# Substitutions in a minibinder against a DUF222 domain

The binder covers a patch of helices and loops where exposed leucines, tyrosines and glycines lie beside positively charged arginines. This surface belongs to a DUF222 domain-containing protein from an Acidobacteriaceae bacterium. All structures and binding effects here come from computation, not from experiment.

Target: MNEALREELLAMRAEDLRVRGELLESGELGRGYGPRMEAVHRCNALRLREIIAEHGWPDIDLVGAEGTLAAWFIAQHAIGEPQLQRQALRLVQEKVKQGKAPAAQAAYLLDRIAMYEGRPAFSHRRMSLNGTDEGR

Starting binder: MSELRRRFDSLLEQLDELEKIFDEKSSRLPSETRKAFKDVFDDMREQVRKQKGSPSKESEKQYERLLFAILDLAELLDNAF

Predicted structure:
Amino acid sequence: MNEALREELLAMRAEDLRVRGELLESGELGRGYGPRMEAVHRCNALRLREIIAEHGWPDIDLVGAEGTLAAWFIAQHAIGEPQLQRQALRLVQEKVKQGKAPAAQAAYLLDRIAMYEGRPAFSHRRMSLNGTDEGR
Amino acid sequence: MSELRRRFDSLLEQLDELEKIFDEKSSRLPSETRKAFKDVFDDMREQVRKQKGSPSKESEKQYERLLFAILDLAELLDNAF
């Protein structure tokens, strides 16, 4: 396991959620997607591109389950990076076949890409965005 | 324009579903945190209804801004619970 990479991915997700919490508390989130949130998403997306180029997809063997979740979370929010999102989907699907990523993460990413591209979402469950799903 | 109105209607449906989940699971949150969420839900609905009722050349950009904010709220909810 690459512990430094795991901690970096966890910190990237934590920063996203910290900023999002501030936007909630100020009420700014209710006025729509804005530049402060976009800056975080773009910064995280850029770093994820570099991580993938150097290491491949951060799977459970490389960064553990929490690190894999963080990488998937970052890809979910890479709004301005459609090629990155499609690359991440392909890589996550391959890791699912190997038992090294949760199947739900591929399904969520496919739905997210469809939503950003204005297509009907293909989803087997309601609004759950944590990459796991027990429901129907 | 009718497709765009259907997209705004879908946003209202998503907000309704998210708020049902929030109402079911939020009893242990501090009251001021709960109020912040409820105010954001109300504000997002107001924004969506405003865009739906007054379409403009910028409506597709506003749809995206509202969609992205709703998805951000949904993930904040998932992390909180």
């Amino acid at each position: 396991m690459n512990e430094a990479l795991r901690e970096e991915l966890l910190a990237m997700r934590a920063e996203d959620l910290r900023v999002r919490g501030e936007l909630l508390e100020s009420g700014e989130l209710g006025r729509g997607y804005g530049p402060r949130m976009e800056a975080v998403h773009r910064c995280n997306a850029l770093r994820l591109r570099e991580i993938i180029a150097e290491h491949g997809w951060p799977d459970i063997d490389l960064v553990g389950a929490e690190g894999t979740l963080a990488a998937w979370f970052i890809a979910q929010h890479a709004i301005g990076e459609p090629q990155l999102q499609r690359q991440a989907l392909r890589l996550v699907q391959e890791k699912v076949k190997q038992g090294k990523a949760p199947a739900a993460q591929a399904a969520y990413l496919l739905d997210r890409i469809a939503m950003y591209e204005g297509r009907p979402a293909f989803s087997h469950r309601r609004m759950s965005l944590n990459g796991t799903d027990e429901g129907r | 324009m009718s497709e765009l109105r259907r997209r705004f209607d879908s946003l209202l449906e998503q907000l309704d579903e998210l708020e049902k989940i929030f109402d079911e699971k939020s009893s242990r949150l501090p009251s001021e945190t709960r109020k912040a969420f409820k105010d954001v839900f109300d504000d997002m609905r107001e924004q969506v209804r405003k865009q739906k009722g007054s379409p403009s050349k910028e409506s597709e950009k506003q749809y995206e801004r509202l969609l992205f904010a709703i998805l951000d709220l949904a993930e904040l909810l998932d992390n909180a619970f």

The 81-residue binder has three helices, and the third supplies most of the contacts. Each round alters the parent, meaning the best design so far. Substitutions always refer to the binder.

## Round 1: D43G/R65K/F81V

Is D43G/R65K/F81V worth pursuing for binding?

Prediction: No, it binds far worse. R65 hydrogen-bonds to the backbone of target R31 and Y33, whereas K65 only grazes Y33, and the binder shifts. G43 loosens the contact with target G30 and may weaken helix 2, since glycine favors flexibility. Position 81 stays off the interface.

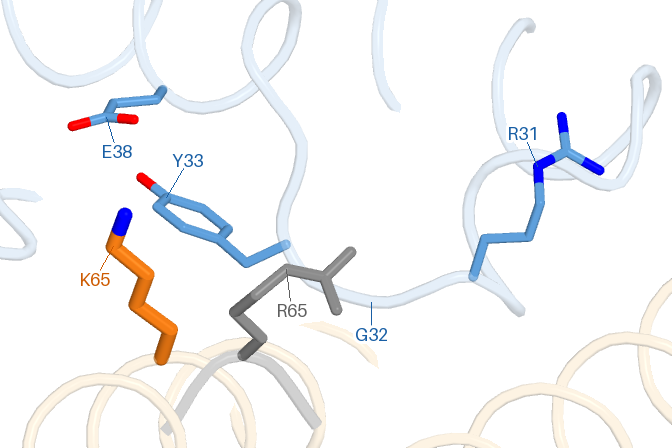
R65K beside target R31, G32 and Y33, with the old side chain gray, the new one orange and target residues blue. In every panel, a dashed line is a polar contact in that particular model; a bond that most other predictions lack is treated as absent in the text.

## Round 2: A69V/D72Y/N79M

Should I prioritize A69V/D72Y/N79M when choosing binders to make?

Prediction: No, binding falls sharply. The variant has no reliable placement, so its contacts are unknown. In the parent, A69 sits against target G32, D72 forms a salt bridge with target R20, and N79 hydrogen-bonds to target R13. Larger side chains at 69 and 72 may crowd the interface.

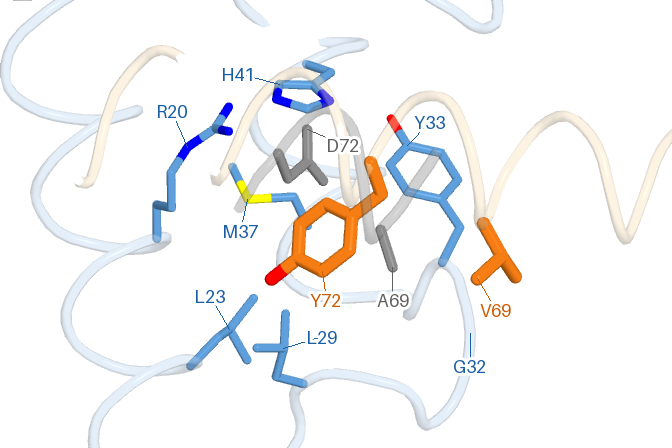
D72Y and A69V near target R20, L29, G32 and Y33.

## Round 3: L73V/L76Y/D78M

Does L73V/L76Y/D78M raise, lower or preserve binding?

Prediction: It lowers binding greatly. V73 still meets target L29 and adds L24, Y76 adds target G21 to R20 and L24, and M78 remains peripheral. Binder E75 loses its hydrogen bond to target H77, but the contacts hardly explain so large a drop.

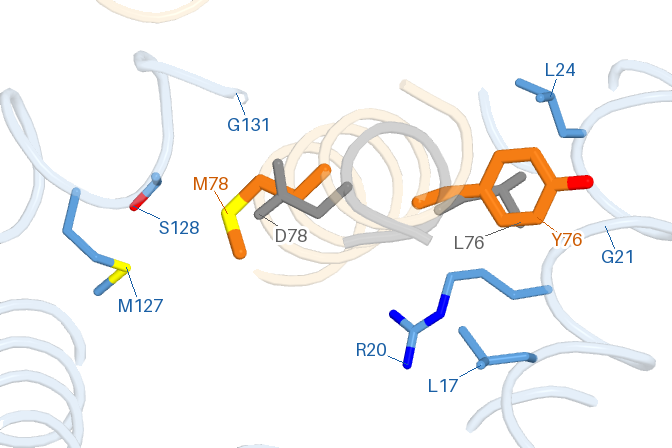
L76Y and D78M with target R20, G21, L24 and G131.

## Round 4: Q47R/A69L/L71V

Would Q47R/A69L/L71V improve on the parent?

Prediction: No, it is a long step backward. No dependable complex emerges. Leucine may be too large for the space A69 occupies against target G32, while valine may fall short of target R112 and M115, which L71 reaches. Q47 only skims target G30.

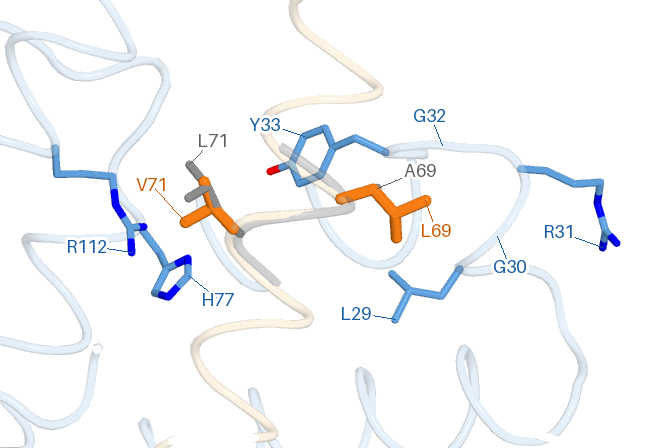
L71V and A69L laid onto the parent's pose, near target G32, Y33 and R112.

## Round 5: E17L/L18V/E75Q

Imagine the parent changed only by E17L/L18V/E75Q. How would affinity compare?

Prediction: Affinity is lower. Binder positions 17 and 18 leave target R126 and M127 for F122 as the pose moves. Q75 hydrogen-bonds to target R20 and H77 but, being neutral, cannot keep the salt bridges to R20 and R112. Losing these and the E17 bridge to R126 plausibly contributes.

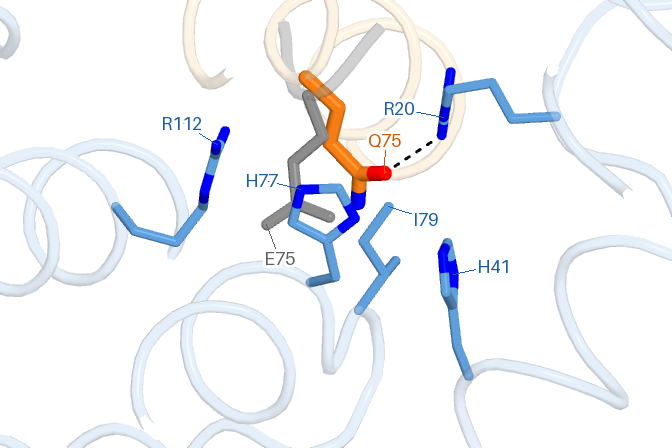
E75Q with target R20, H77 and R112, the old binder laid onto the new pose.

## Round 6: F37Y/A74Q/L76A

Is F37Y/A74Q/L76A worth pursuing?

Prediction: No, it binds much worse. Y37 keeps the contact with target L24 and Q74 reaches target R125, but A76 no longer touches L24. The binder shifts, V40 also leaves L24, and L73 leaves target L29. Thinner cover over these leucines may be the cost.

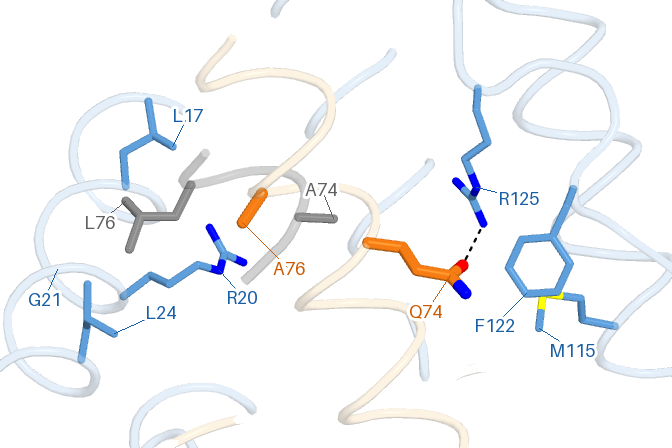
L76A and A74Q with target R20, L24 and R125.

## Round 7: D72L/D78E/F81V

Should I prioritize D72L/D78E/F81V?

Prediction: Yes, binding rises, and this becomes the parent. Position 72 gives up its salt bridge with target R20 and hydrogen bond to H77, but leucine nestles among target R20, L29, Y33, M37 and H41. This partly nonpolar pocket probably suits leucine better than a charge that must shed water. E78 only brushes target L129 and V81 makes no lasting contact, though no substitution is tested alone.

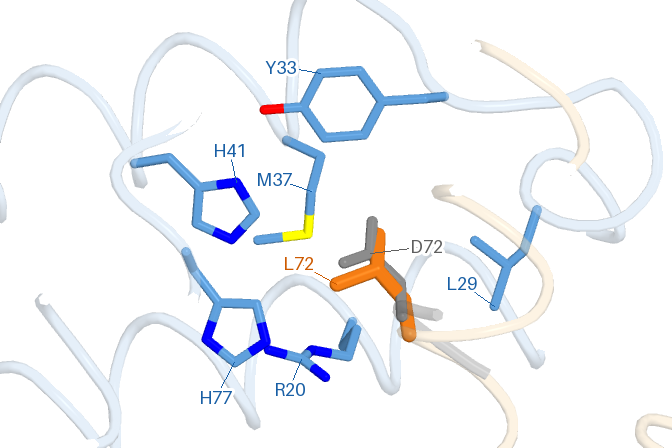
D72L among target R20, L29, Y33, M37 and H41.

## Round 8: F68V/L72D/E75R

Does F68V/L72D/E75R raise, lower or preserve binding?

Prediction: It lowers binding drastically. The binder adopts a different pose: V68 loses target Y33 and I79, D72 leaves the pocket, and R75 has no stable partner. Target R20 and R112, which pair with E75, would be expected to repel an arginine.

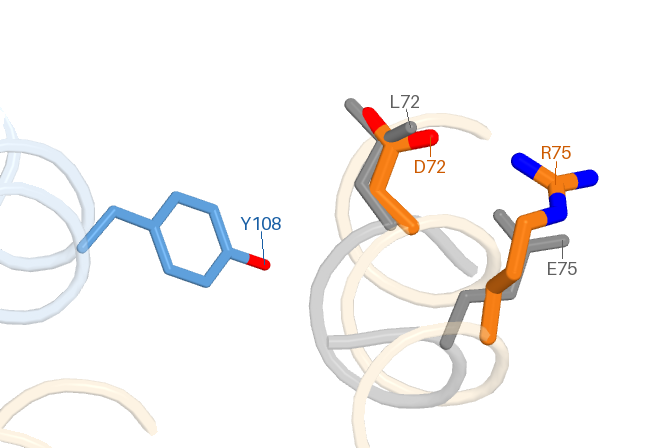
L72D and E75R with target Y108, the old binder laid onto the new pose.

## Round 9: Q14M/R65K/N79E

Would Q14M/R65K/N79E improve on the parent?

Prediction: Yes, it is an improvement and the new parent. N79 scarcely meets the target, whereas E79 forms a salt bridge with target R20, a plausible source of the gain. M14 trades target R125 for a light touch on M127. As the pose shifts, K65 loses arginine's bond to target R31 but keeps the backbone-to-backbone bond with Y33. R65K thus need not doom a design, despite round 1.

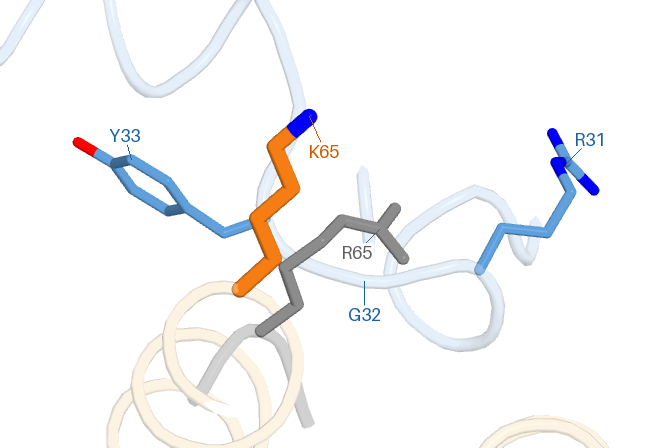
R65K beside target R31, G32 and Y33.

## Round 10: A36Y/F37Y/A69T

How would affinity compare if only A36Y/F37Y/A69T changed?

Prediction: Affinity is far lower. T69 stays on target G32 and adds a hydrogen bond to the Y33 backbone, but neither new tyrosine keeps a firm hold on target L24. Binder V40, D43 and M44 lose contacts with target L29 or G30, suggesting that added bulk displaces helix 2.

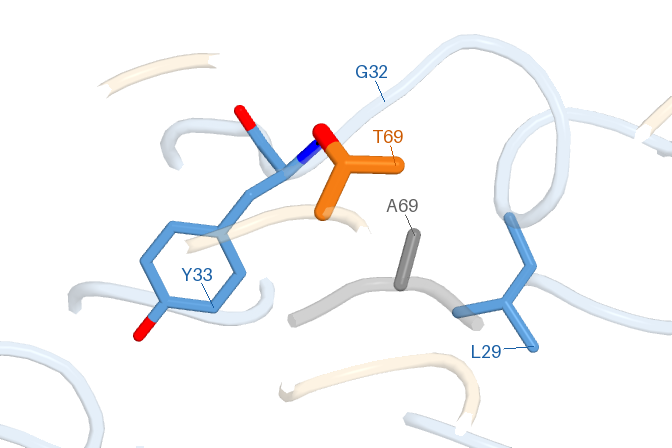
A69T beside target L29, G32 and Y33.

## Round 11: L71Q/L72F/E75M

Is L71Q/L72F/E75M worth pursuing?

Prediction: No, it binds far worse. Its placement is uncertain, so only the parent offers clues. Polar glutamine replaces a leucine resting on target M115 and Y116, phenylalanine may overfill the pocket around 72, and methionine cannot form salt bridges with target R20 and R112.

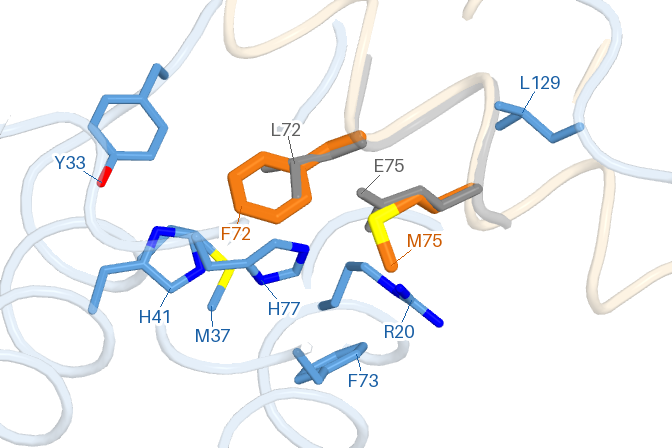
L72F and E75M laid onto the parent's pose, near target R20, Y33, M37 and H77.

## Round 12: F37V/L66F/E78D

Should I prioritize F37V/L66F/E78D?

Prediction: No, binding falls. V37 still touches target L24, F66 gains target R31 and G32, and D78 drifts from the target loop around N130 toward Y108. Binder A36 loses target L24, and M44 and L72 lose target L29, which may outweigh the gains.

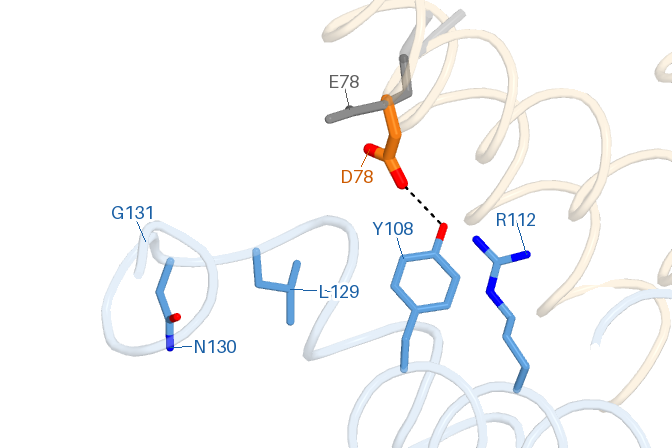
E78D with target Y108, L129, N130 and G131.

## Round 13: F37K/E78R/E79D

Does F37K/E78R/E79D raise, lower or preserve binding?

Prediction: It lowers binding steeply. K37 swaps contact with target L24 for a salt bridge with E25, R78 bonds to the target G131 backbone, and D79 still pairs with target R20. The new polar links may not repay the lost nonpolar packing, and binder E75 now lies near a like charge, target E134.

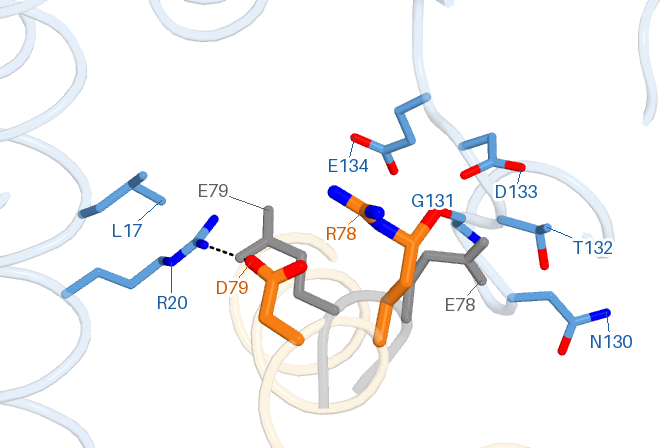
E78R and E79D with target R20, G131, T132 and E134.

## Round 14: S10G/F68T/E78G

Would S10G/F68T/E78G improve on the parent?

Prediction: No, it is a major setback. No trustworthy pose is found. In the parent, F68 lies against target Y33, I79 and Y116, while S10 and E78 contribute little contact. Two new glycines could destabilize the binder's helices, but their effect cannot be separated from that of F68T.

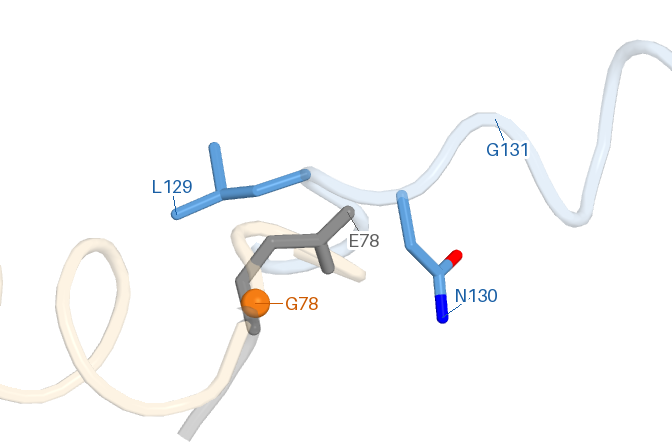
E78G laid onto the parent's pose, beside target L129, N130 and G131.

## Round 15: E17K/L18Y/L76E

How would affinity compare if only E17K/L18Y/L76E changed?

Prediction: Affinity is roughly unchanged, and the parent stays. K17 and Y18 lose touch with target R126 and M127. E76 preserves leucine's contacts with target R20 and L24 and adds a salt bridge to R20, so gains and losses may cancel.

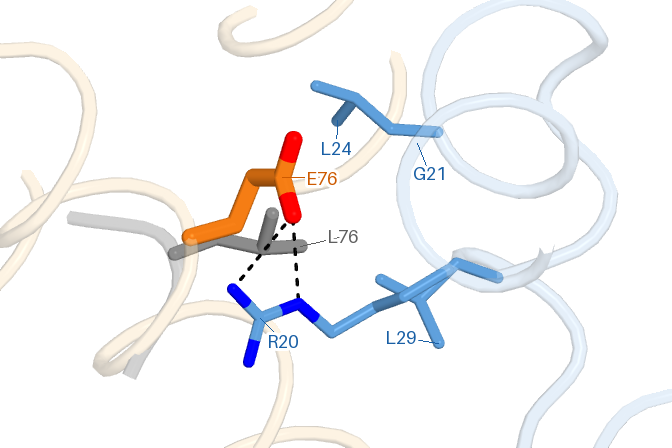
L76E beside target R20 and L24.

## Round 16: T33R/M44Y/E75M

Is T33R/M44Y/E75M worth pursuing?

Prediction: No, it binds much worse. Binder R33 just reaches target L24, and Y44 exchanges packing on target L29 and G30 for hydrogen bonds to the L29 and G32 backbone as the pose shifts. M75 still touches target H77 but forfeits its hydrogen bond and the salt bridges, again suggesting that glutamate matters here.

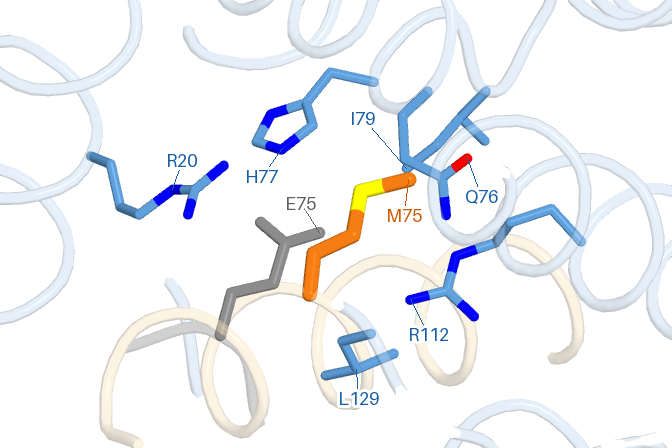
E75M with target R20, H77 and R112.

## Round 17: M44L/L66Y/F68T

Should I prioritize M44L/L66Y/F68T?

Prediction: Yes, binding rises, and this becomes the parent. L44 keeps target G30 but releases L29, and Y66 settles on target G32, which leucine only grazes. T68 retains target Y33 and I79, and its hydroxyl can account for a new hydrogen bond to Y116. Credit cannot be divided, but the glycines now look the likelier problem in round 14.

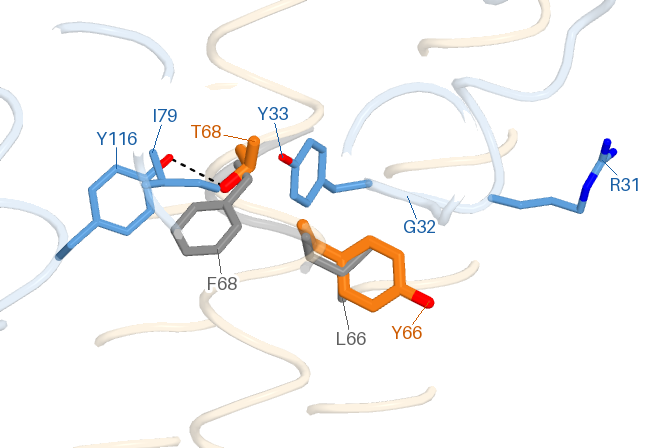
F68T and L66Y with target G32, Y33, I79 and Y116.

## Round 18: V40F/Y66L/E78L

Does V40F/Y66L/E78L raise, lower or preserve binding?

Prediction: It lowers binding greatly. L66 loses target G32, and L78 gives up the parent's contacts with target L129 and N130, including a backbone hydrogen bond. F40 moves from target L29 onto L24 and G27, perhaps crowding out binder A36 and F37, which both lose L24.

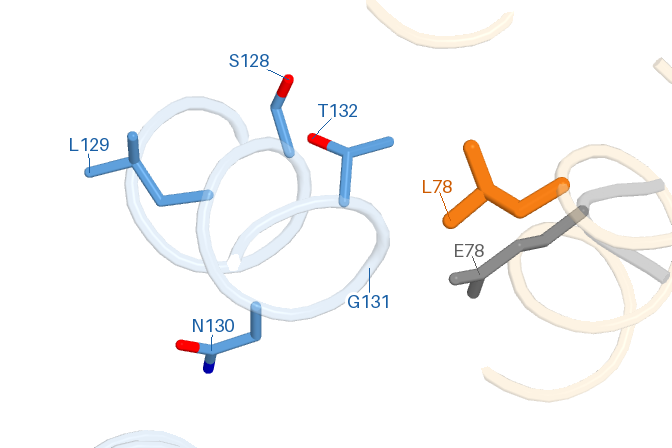
E78L beside target L129, N130, G131 and T132.

## What this target wants from a binder

The best design comes from round 17, carries the substitutions of rounds 7 and 9 as well, and is predicted to bind far better than the start.

Final binder: MSELRRRFDSLLEMLDELEKIFDEKSSRLPSETRKAFKDVFDDLREQVRKQKGSPSKESEKQYEKYLTAILLLAELLEEAV

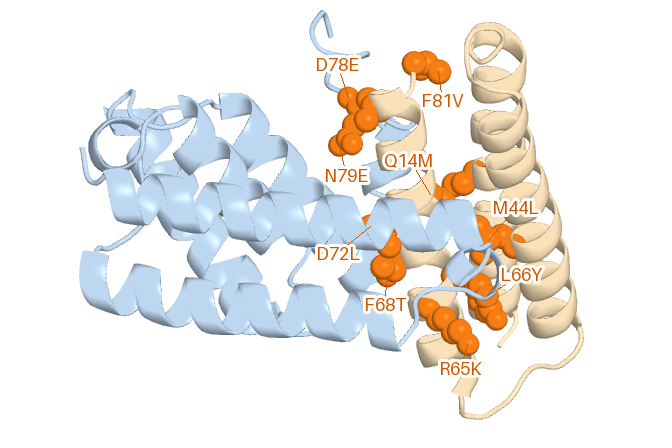
The final complex, with the target pale blue, the binder pale orange and side chains that differ from the start as orange spheres.

Because substitutions come in groups, single-position preferences are inferences. On helix 3, the predictions favor leucine at 72, in the pocket lined by target L29, Y33 and M37, and leucine at 71, against target M115 and Y116. They favor glutamate at 75, between target R20 and R112, and at 79, beside R20. Alanine at 69 and tyrosine at 66 suit target G32, threonine at 68 can bond to target Y116, and glutamate at 78 reaches target N130. Position 76 appears to accept leucine or glutamate.

On helix 2, the predictions favor nonpolar A36, F37, V40 and L44 over target L24, L29 and G30. They disfavor variants that enlarge 69, put an aromatic ring at 36, 40 or 72, replace F37 or E75, or introduce glycine into a helix.